Redesigning a nanobody against a muconolactone isomerase domain

The target is a muconolactone isomerase domain-containing protein from Actinomycetota.

Target sequence: MNSYMVVATFKDGVTQEEIRELIPAEQAQAKVLEEKGLLGVIKVAMPRRTVFIEAFAQDETDLASTIASLPLAKLWDLEFFATTPPAGTLPQ

Starting nanobody, numbered sequentially along the chain: QVQLQESGGGTVQPGGSLKLSCSAAPEIAELIGYMGWFRQAPGQEREFVAGISIGDGTTYYADSVKGRFTISRDNAMNAVYLQMNSVKAEDTAVYYCAALNFYARSFSTDEVQYWGQGTQVTVSS

In silico complex, binder last:
Amino acid sequence: MNSYMVVATFKDGVTQEEIRELIPAEQAQAKVLEEKGLLGVIKVAMPRRTVFIEAFAQDETDLASTIASLPLAKLWDLEFFATTPPAGTLPQ
Amino acid sequence: QVQLQESGGGTVQPGGSLKLSCSAAPEIAELIGYMGWFRQAPGQEREFVAGISIGDGTTYYADSVKGRFTISRDNAMNAVYLQMNSVKAEDTAVYYCAALNFYARSFSTDEVQYWGQGTQVTVSS
Repeated sequence: MNSYMVVATFKDGVTQEEIRELIPAEQAQAKVLEEKGLLGVIKVAMPRRTVFIEAFAQDETDLASTIASLPLAKLWDLEFFATTPPAGTLPQ
Repeated sequence: QVQLQESGGGTVQPGGSLKLSCSAAPEIAELIGYMGWFRQAPGQEREFVAGISIGDGTTYYADSVKGRFTISRDNAMNAVYLQMNSVKAEDTAVYYCAALNFYARSFSTDEVQYWGQGTQVTVSS
């Protein structure tokens, strides 16, 4: 599987109530995907309304399907980045 | 910038009561899934005390405080409260408000995204 970072920014005009309404379903689906090894670390940049999702997929088509299965995905503008693990300790 | 504002700390006699409050700044509140308190006595690690789910109000307590402390929320004010009853000398610590995003799996220090600055609770005569 290939490694990706997904940058998910909430669309303009999305309200707190719209987000809170989907949270239980989001939590359930994120757990399912994590247990399948499809999601890794998730970080939330609260003041900037952005979610950073470490994800694993065979290609970007599978990645897009995986992310689209999250209830909050319809509220996001998405950008996918193929990533490479660090090569170890960097020279300094 | 203060993201979590605690209040209500102070000195209380053993067996007495104290109420802590914590409010989240509006800019972080919408993505918070859980809030609560940890505490730290000198020379010890921060330990979980009590937490609450912002979404459904489910409460969580460390065994050491069950039956004595009660956590509650006011979602309109983005606030949580810790009612501390029947306090003991062992409850003396700095109490830190904690906020976790809605992807958090547990109340561990690794999962806490924002910490308050802390409020001292001292149980003594």

Every structure and binding effect described here is a computed prediction, and none comes from an experiment.

Q: Tighter or looser binding after Glu30Ile?

A: Looser, by prediction. Glu30, in the binder's CDR1 loop, rests against target Gln16 and forms a salt bridge with target Arg49. Isoleucine keeps Gln16 and reaches target Ile19, but cannot pair with a charge. Binder Leu31 also loses touch with Ile19, and binder Phe102 with target Glu26. The cost could come from the missing bridge or from a branched side chain displacing its neighbours. The starting design remains the incumbent.

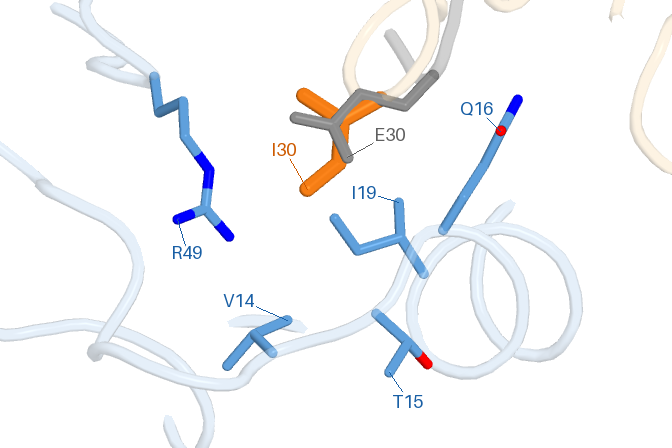
Glu30Ile near target Gln16, Ile19 and Arg49, with the old side chain gray, the new one orange and target residues blue. The close-ups each come from a single predicted structure, whose polar contacts are dashed; some don't hold up in repeat predictions, and the text doesn't count them.

Q: A basic question, perhaps, but what does Glu30Gln/Tyr103Ile do to affinity?

A: It sharply reduces predicted affinity. Binder Gln30 still hydrogen-bonds to target Arg49, a fairly mild change. The larger disruption is in CDR3, where Tyr103 hydrogen-bonds to target Glu26 and lies against Glu26, Ala30, Ile42, Val44 and Val51, spanning helix and strands. Isoleucine reaches only Ile42, although binder Phe102 picks up Val51. Losing the ring is the likelier cause, but the mutations are not separated.

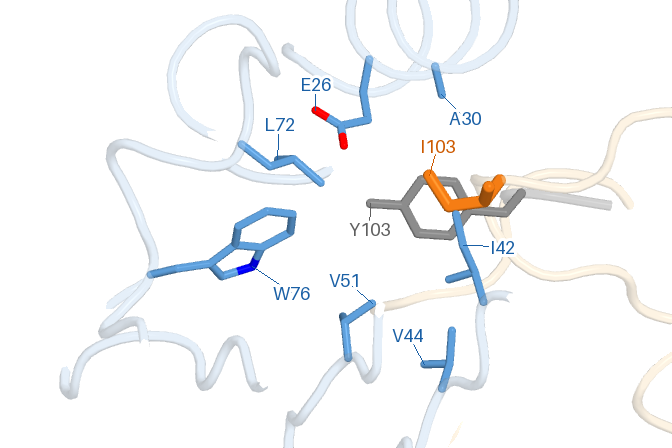
Tyr103Ile with target Glu26, Ala30, Ile42, Val44 and Val51.

Q: Which bin does Arg105Phe/Gln113Ile/Tyr114Met belong in: stronger binder, weaker binder or no change?

A: A much weaker binder, as modelled, with no reliable placement on the target. In the incumbent's CDR3, Arg105 forms a salt bridge with target Glu34, Gln113 hydrogen-bonds to the backbone of target Val44, and both Gln113 and Tyr114 touch target Met46. The hydrophobic replacements can supply neither polar link, which may explain the drop.

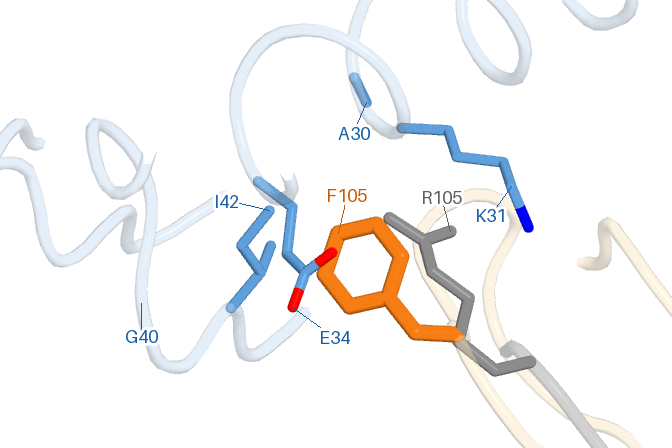
Arg105Phe near target Ala30, Lys31 and Glu34.

Q: Imagine a binder that differs from the incumbent only by Leu31Val/Asn101Val/Tyr103Leu. How would its affinity compare?

A: It is expected to be far lower, and the bound arrangement becomes uncertain. Binder Leu31 normally sits in a hydrophobic patch formed by target Phe10, Ile19, Val44 and Met46, while binder Asn101 and Tyr103 also meet Val44. Shortening Leu31 and removing the tyrosine ring could leave this patch poorly covered, though any of the mutations might be responsible.

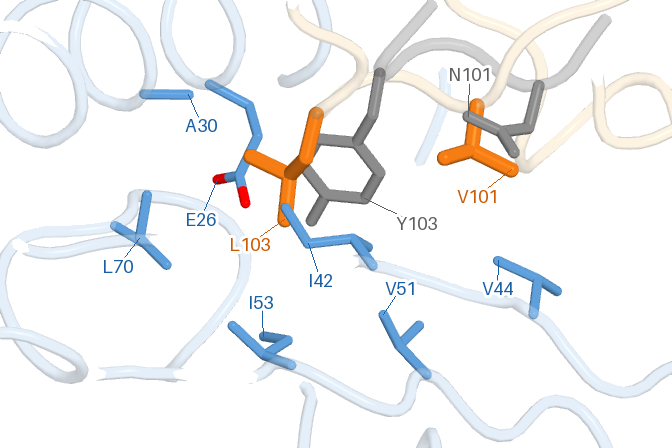
Tyr103Leu and Asn101Val near target Glu26, Ile42, Val44 and Val51.

Q: Is Phe102Tyr/Tyr103Phe predicted to improve on the incumbent?

A: No, it is a large predicted step backward. The swap moves a hydroxyl from one CDR3 ring to its neighbour. Phe103 loses the hydrogen bond to target Glu26 and the contact with Val44. Tyr102 still touches target Ile23 and Leu72, but gives up Phe102's contact with Glu26 and its backbone hydrogen bond to Gln27. The hydroxyl seems useful at 103, unwelcome at 102, or both.

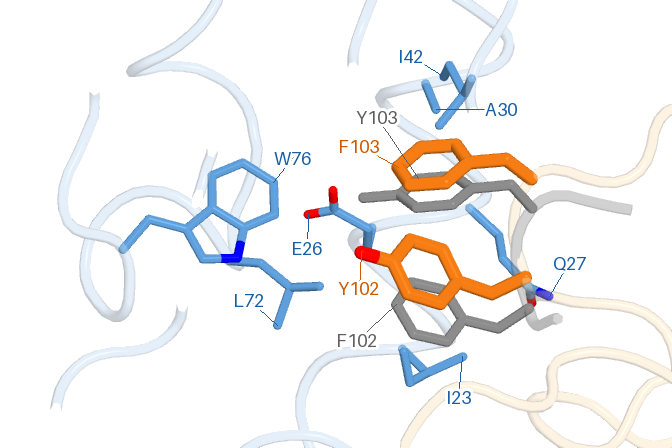
Phe102Tyr and Tyr103Phe with target Ile23, Glu26, Gln27 and Leu72.

Q: Does Ile28Phe/Gln113Leu tighten or loosen binding?

A: It loosens it in the model. Ile28, in CDR1, lies against target Met46 and Pro47, and phenylalanine keeps only Met46. Binder Leu113 merely grazes target Val44, losing glutamine's hydrogen bond to that backbone and its contact with Met46. Binder Tyr103 slips off Val44 too. An exposed strand backbone offers polar partners that leucine's side chain cannot use, which plausibly contributes.

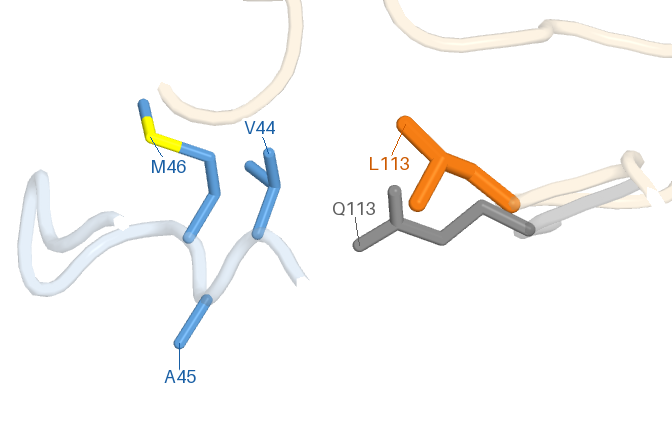
Gln113Leu beside target Val44, Ala45 and Met46.

Q: What does Leu31Trp/Tyr103Ile do to affinity for the target?

A: It lowers computed affinity greatly, leaving no trustworthy bound structure. Tryptophan may be too large for the space binder Leu31 fills between target Phe10, Ile19, Val44 and Met46. However, Tyr103Ile has already appeared in a much weaker design, so this says little about tryptophan itself.

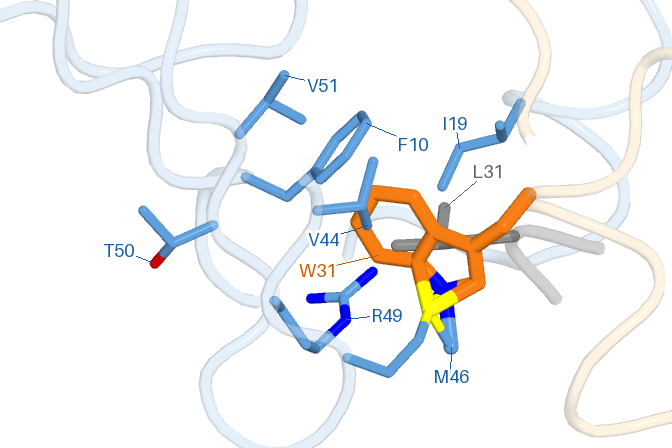
Leu31Trp among target Phe10, Ile19, Val44 and Met46.

Q: Stronger binder, weaker binder or no change: where does Ile54Met go?

A: Stronger, according to the prediction. Position 54, in CDR2, only brushes target Arg20 with either side chain. The new interaction is elsewhere, a backbone hydrogen bond from binder Ala29 to target Gln16. Flexible methionine may let the neighbouring loops settle differently, but its own contacts do not explain the gain. This design becomes the incumbent.

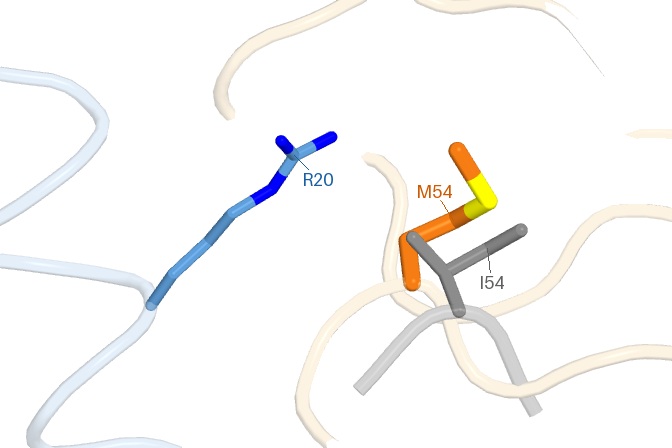
Ile54Met near target Arg20.

Q: Suppose the incumbent gains only Ile28Phe/Phe102His. How does affinity compare?

A: It is predicted to be lower. Binder Phe28 again misses target Pro47. His102 keeps target Ile23 and the backbone bond to Gln27 but loses Leu72. Binder Glu30 gains target Met46 and binder Gln113 gains Val44, while the Ala29 bond to Gln16 disappears and binder Glu30 and Leu31 lose packing against Arg49. A disturbed CDR1 or a polar ring in hydrophobic surroundings could each account for the loss.

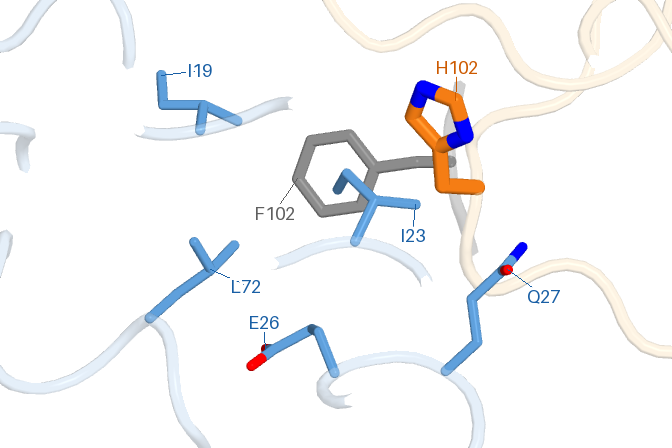
Phe102His with target Ile23, Gln27 and Leu72.

Q: Would Ile28Phe/Glu30Asn/Phe102Tyr count as an improvement on the incumbent?

A: No, the model makes it a major setback. Binder Phe28 now holds target Pro47 but loses Met46. The shorter, neutral Asn30 scarcely reaches target Gln16 and Arg49, and binder Asn75 leaves target Arg20. Tyr102 keeps its predecessor's contacts and adds target Glu26, so the visible damage is mostly in CDR1, without a single identifiable culprit.

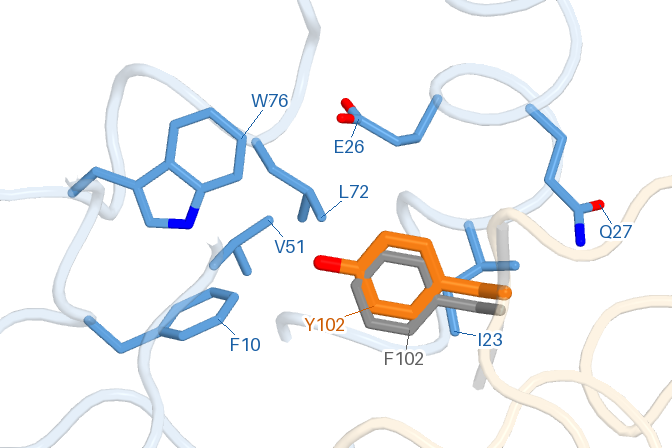
Phe102Tyr with target Ile23, Glu26, Gln27 and Leu72.

Q: After Tyr34Ser/Arg105Glu/Gln113Leu, is binding tighter or looser?

A: Much looser by prediction, and the complex cannot be modelled with confidence. Serine is probably too short to replace the hydrogen bond from CDR1's Tyr34 to target Gln27. Binder Glu105 would face target Glu34 with a like charge, and Leu113 cannot make glutamine's bond to the target Val44 backbone. Each is a plausible liability.

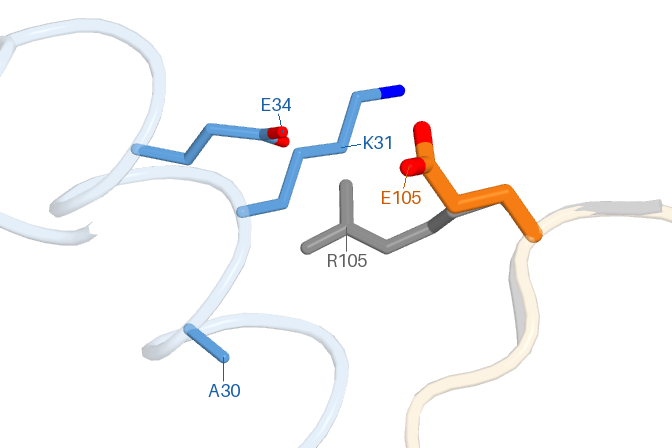
Arg105Glu, laid onto the incumbent's pose, near target Ala30, Lys31 and Glu34.

Q: A simple question: how does Asn101Val affect affinity?

A: It cuts predicted affinity steeply. Both side chains touch target Val44, so the local contacts do not explain it. Farther away, binder Ile28 loses target Pro47, Ala29 loses its bond to Gln16, and Glu30 trades packing on Arg49 for Met46, while binder Arg105 packs closer to target Glu34. Asparagine may help shape CDR3 and position CDR1 in a way that branched, nonpolar valine cannot.

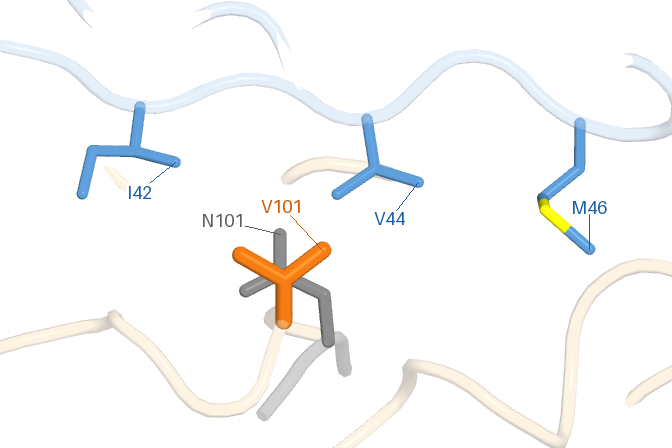
Asn101Val beside target Ile42, Val44 and Met46.

Q: Sort Glu30Ala/Phe102Leu into a bin: stronger, weaker or unchanged?

A: Stronger, as computed, despite a thinner set of contacts. Binder Ala30 keeps target Gln16 but gives up Arg49, and Ala29's bond to Gln16 goes too. Leu102 retains target Ile23 and the backbone bond to Gln27, but not Leu72. Smaller side chains might ease crowding, though the contacts do not show why the pair helps or which mutation matters. The Arg49 salt bridge is evidently dispensable here. This design is the new incumbent.

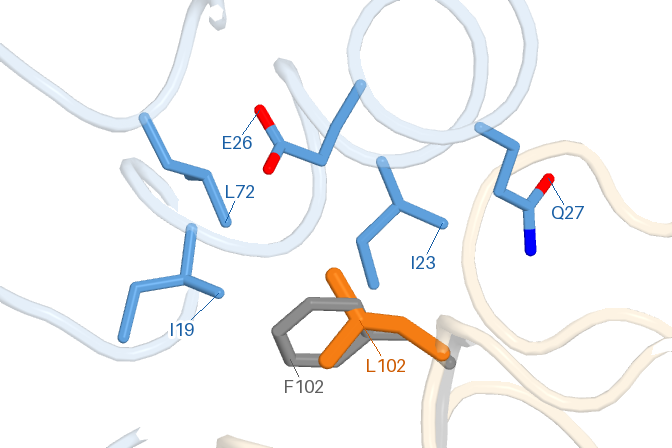
Phe102Leu with target Ile23, Gln27 and Leu72.

Q: Picture the incumbent with only Arg105Lys/Glu111Gln added. How would its affinity compare?

A: Predicted affinity is roughly unchanged. Binder Lys105 preserves the salt bridge with target Glu34, suggesting that either positive side chain serves. Position 111, also in CDR3, has no consistent contact with the target before or after. The incumbent stays.

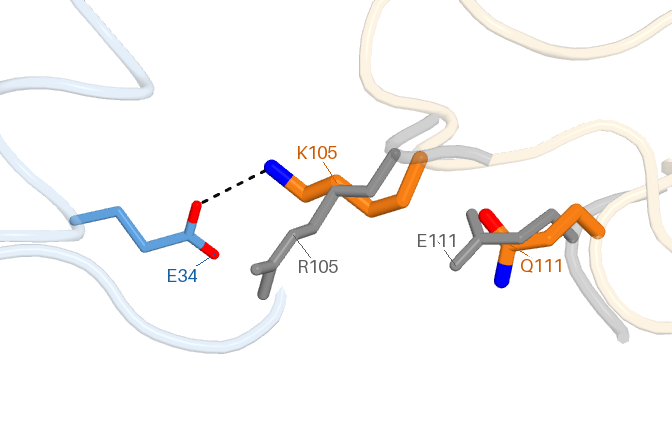
Arg105Lys and Glu111Gln with target Glu34.

Q: Is the Gly55Phe/Arg105Lys/Glu111Gln variant expected to improve on the incumbent?

A: Yes, it is a predicted improvement. Gly55, in CDR2, hardly meets the target helix, whereas phenylalanine lies against its Arg20, Ile23 and Pro24. Binder Ala30 gains a backbone hydrogen bond to target Gln16, while binder Asn75 loses its hold on Arg20. Since the other two mutations made little difference on their own, the gain probably comes from the ring covering unused helix surface. All three are carried forward.

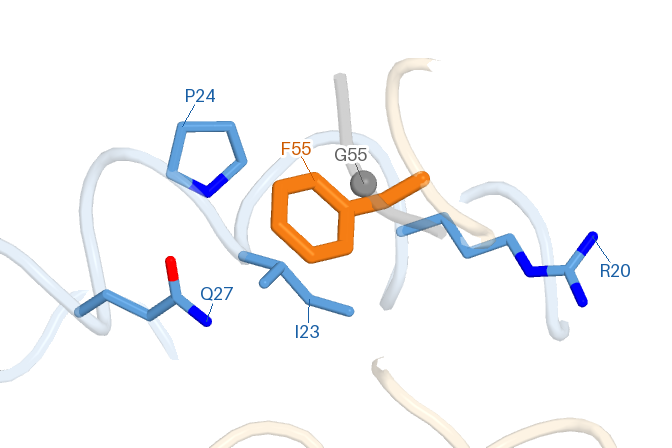
Gly55Phe with target Arg20, Ile23 and Pro24.

Q: Tighter or looser with Leu102Trp/Tyr103Asp?

A: Far looser in the prediction, with no dependable binding geometry. Binder Asp103 removes the ring and would put a negative charge near target Glu26 and the hydrophobic Ile42, Val44 and Val51. Binder Trp102 may also crowd target Ile23. The incumbent is unchanged.

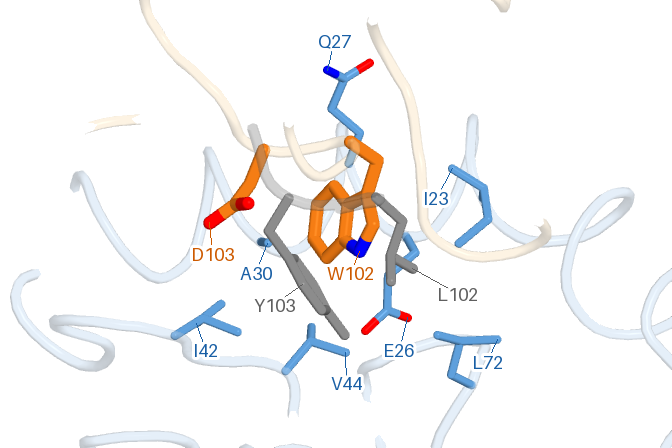
Leu102Trp and Tyr103Asp near target Ile23, Glu26, Ile42 and Val44.

The best design overall carries Glu30Ala/Ile54Met/Gly55Phe/Phe102Leu/Arg105Lys/Glu111Gln. It is predicted to bind far better than the start, with a confidently modelled interface.

Final sequence: QVQLQESGGGTVQPGGSLKLSCSAAPEIAALIGYMGWFRQAPGQEREFVAGISMFDGTTYYADSVKGRFTISRDNAMNAVYLQMNSVKAEDTAVYYCAALNLYAKSFSTDQVQYWGQGTQVTVSS

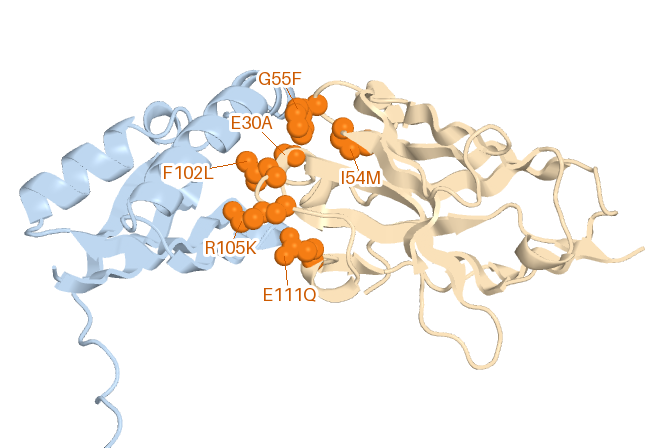
The final complex, with the target pale blue, the binder pale orange and side chains that differ from the start as orange spheres.

The predictions favor a binder that covers the target's hydrophobic surface between helices and strands. Binder Leu31 fills the patch around target Phe10, Ile19 and Val44, while Ile28, Ile32 and Tyr114 gather around target Met46. Tyr103 supplies both a ring for the strands and a hydroxyl for target Glu26, and every design replacing it fares much worse, though always alongside other mutations. An aromatic ring at binder position 55 suits the helix at Arg20, Ile23 and Pro24, and the compact pairing of Ala30 and Leu102 is preferred, with methionine at 54.

Around that core, the favored designs keep binder Tyr34 bonded to target Gln27, Gln113 bonded to the target Val44 backbone, and a positive charge at 105 facing target Glu34. On single mutations, the predictions argue against valine in place of Asn101 and isoleucine at 30. Less directly, they discourage phenylalanine at 28, resizing Leu31, tyrosine, histidine or tryptophan at 102, and acidic side chains facing the target's glutamates.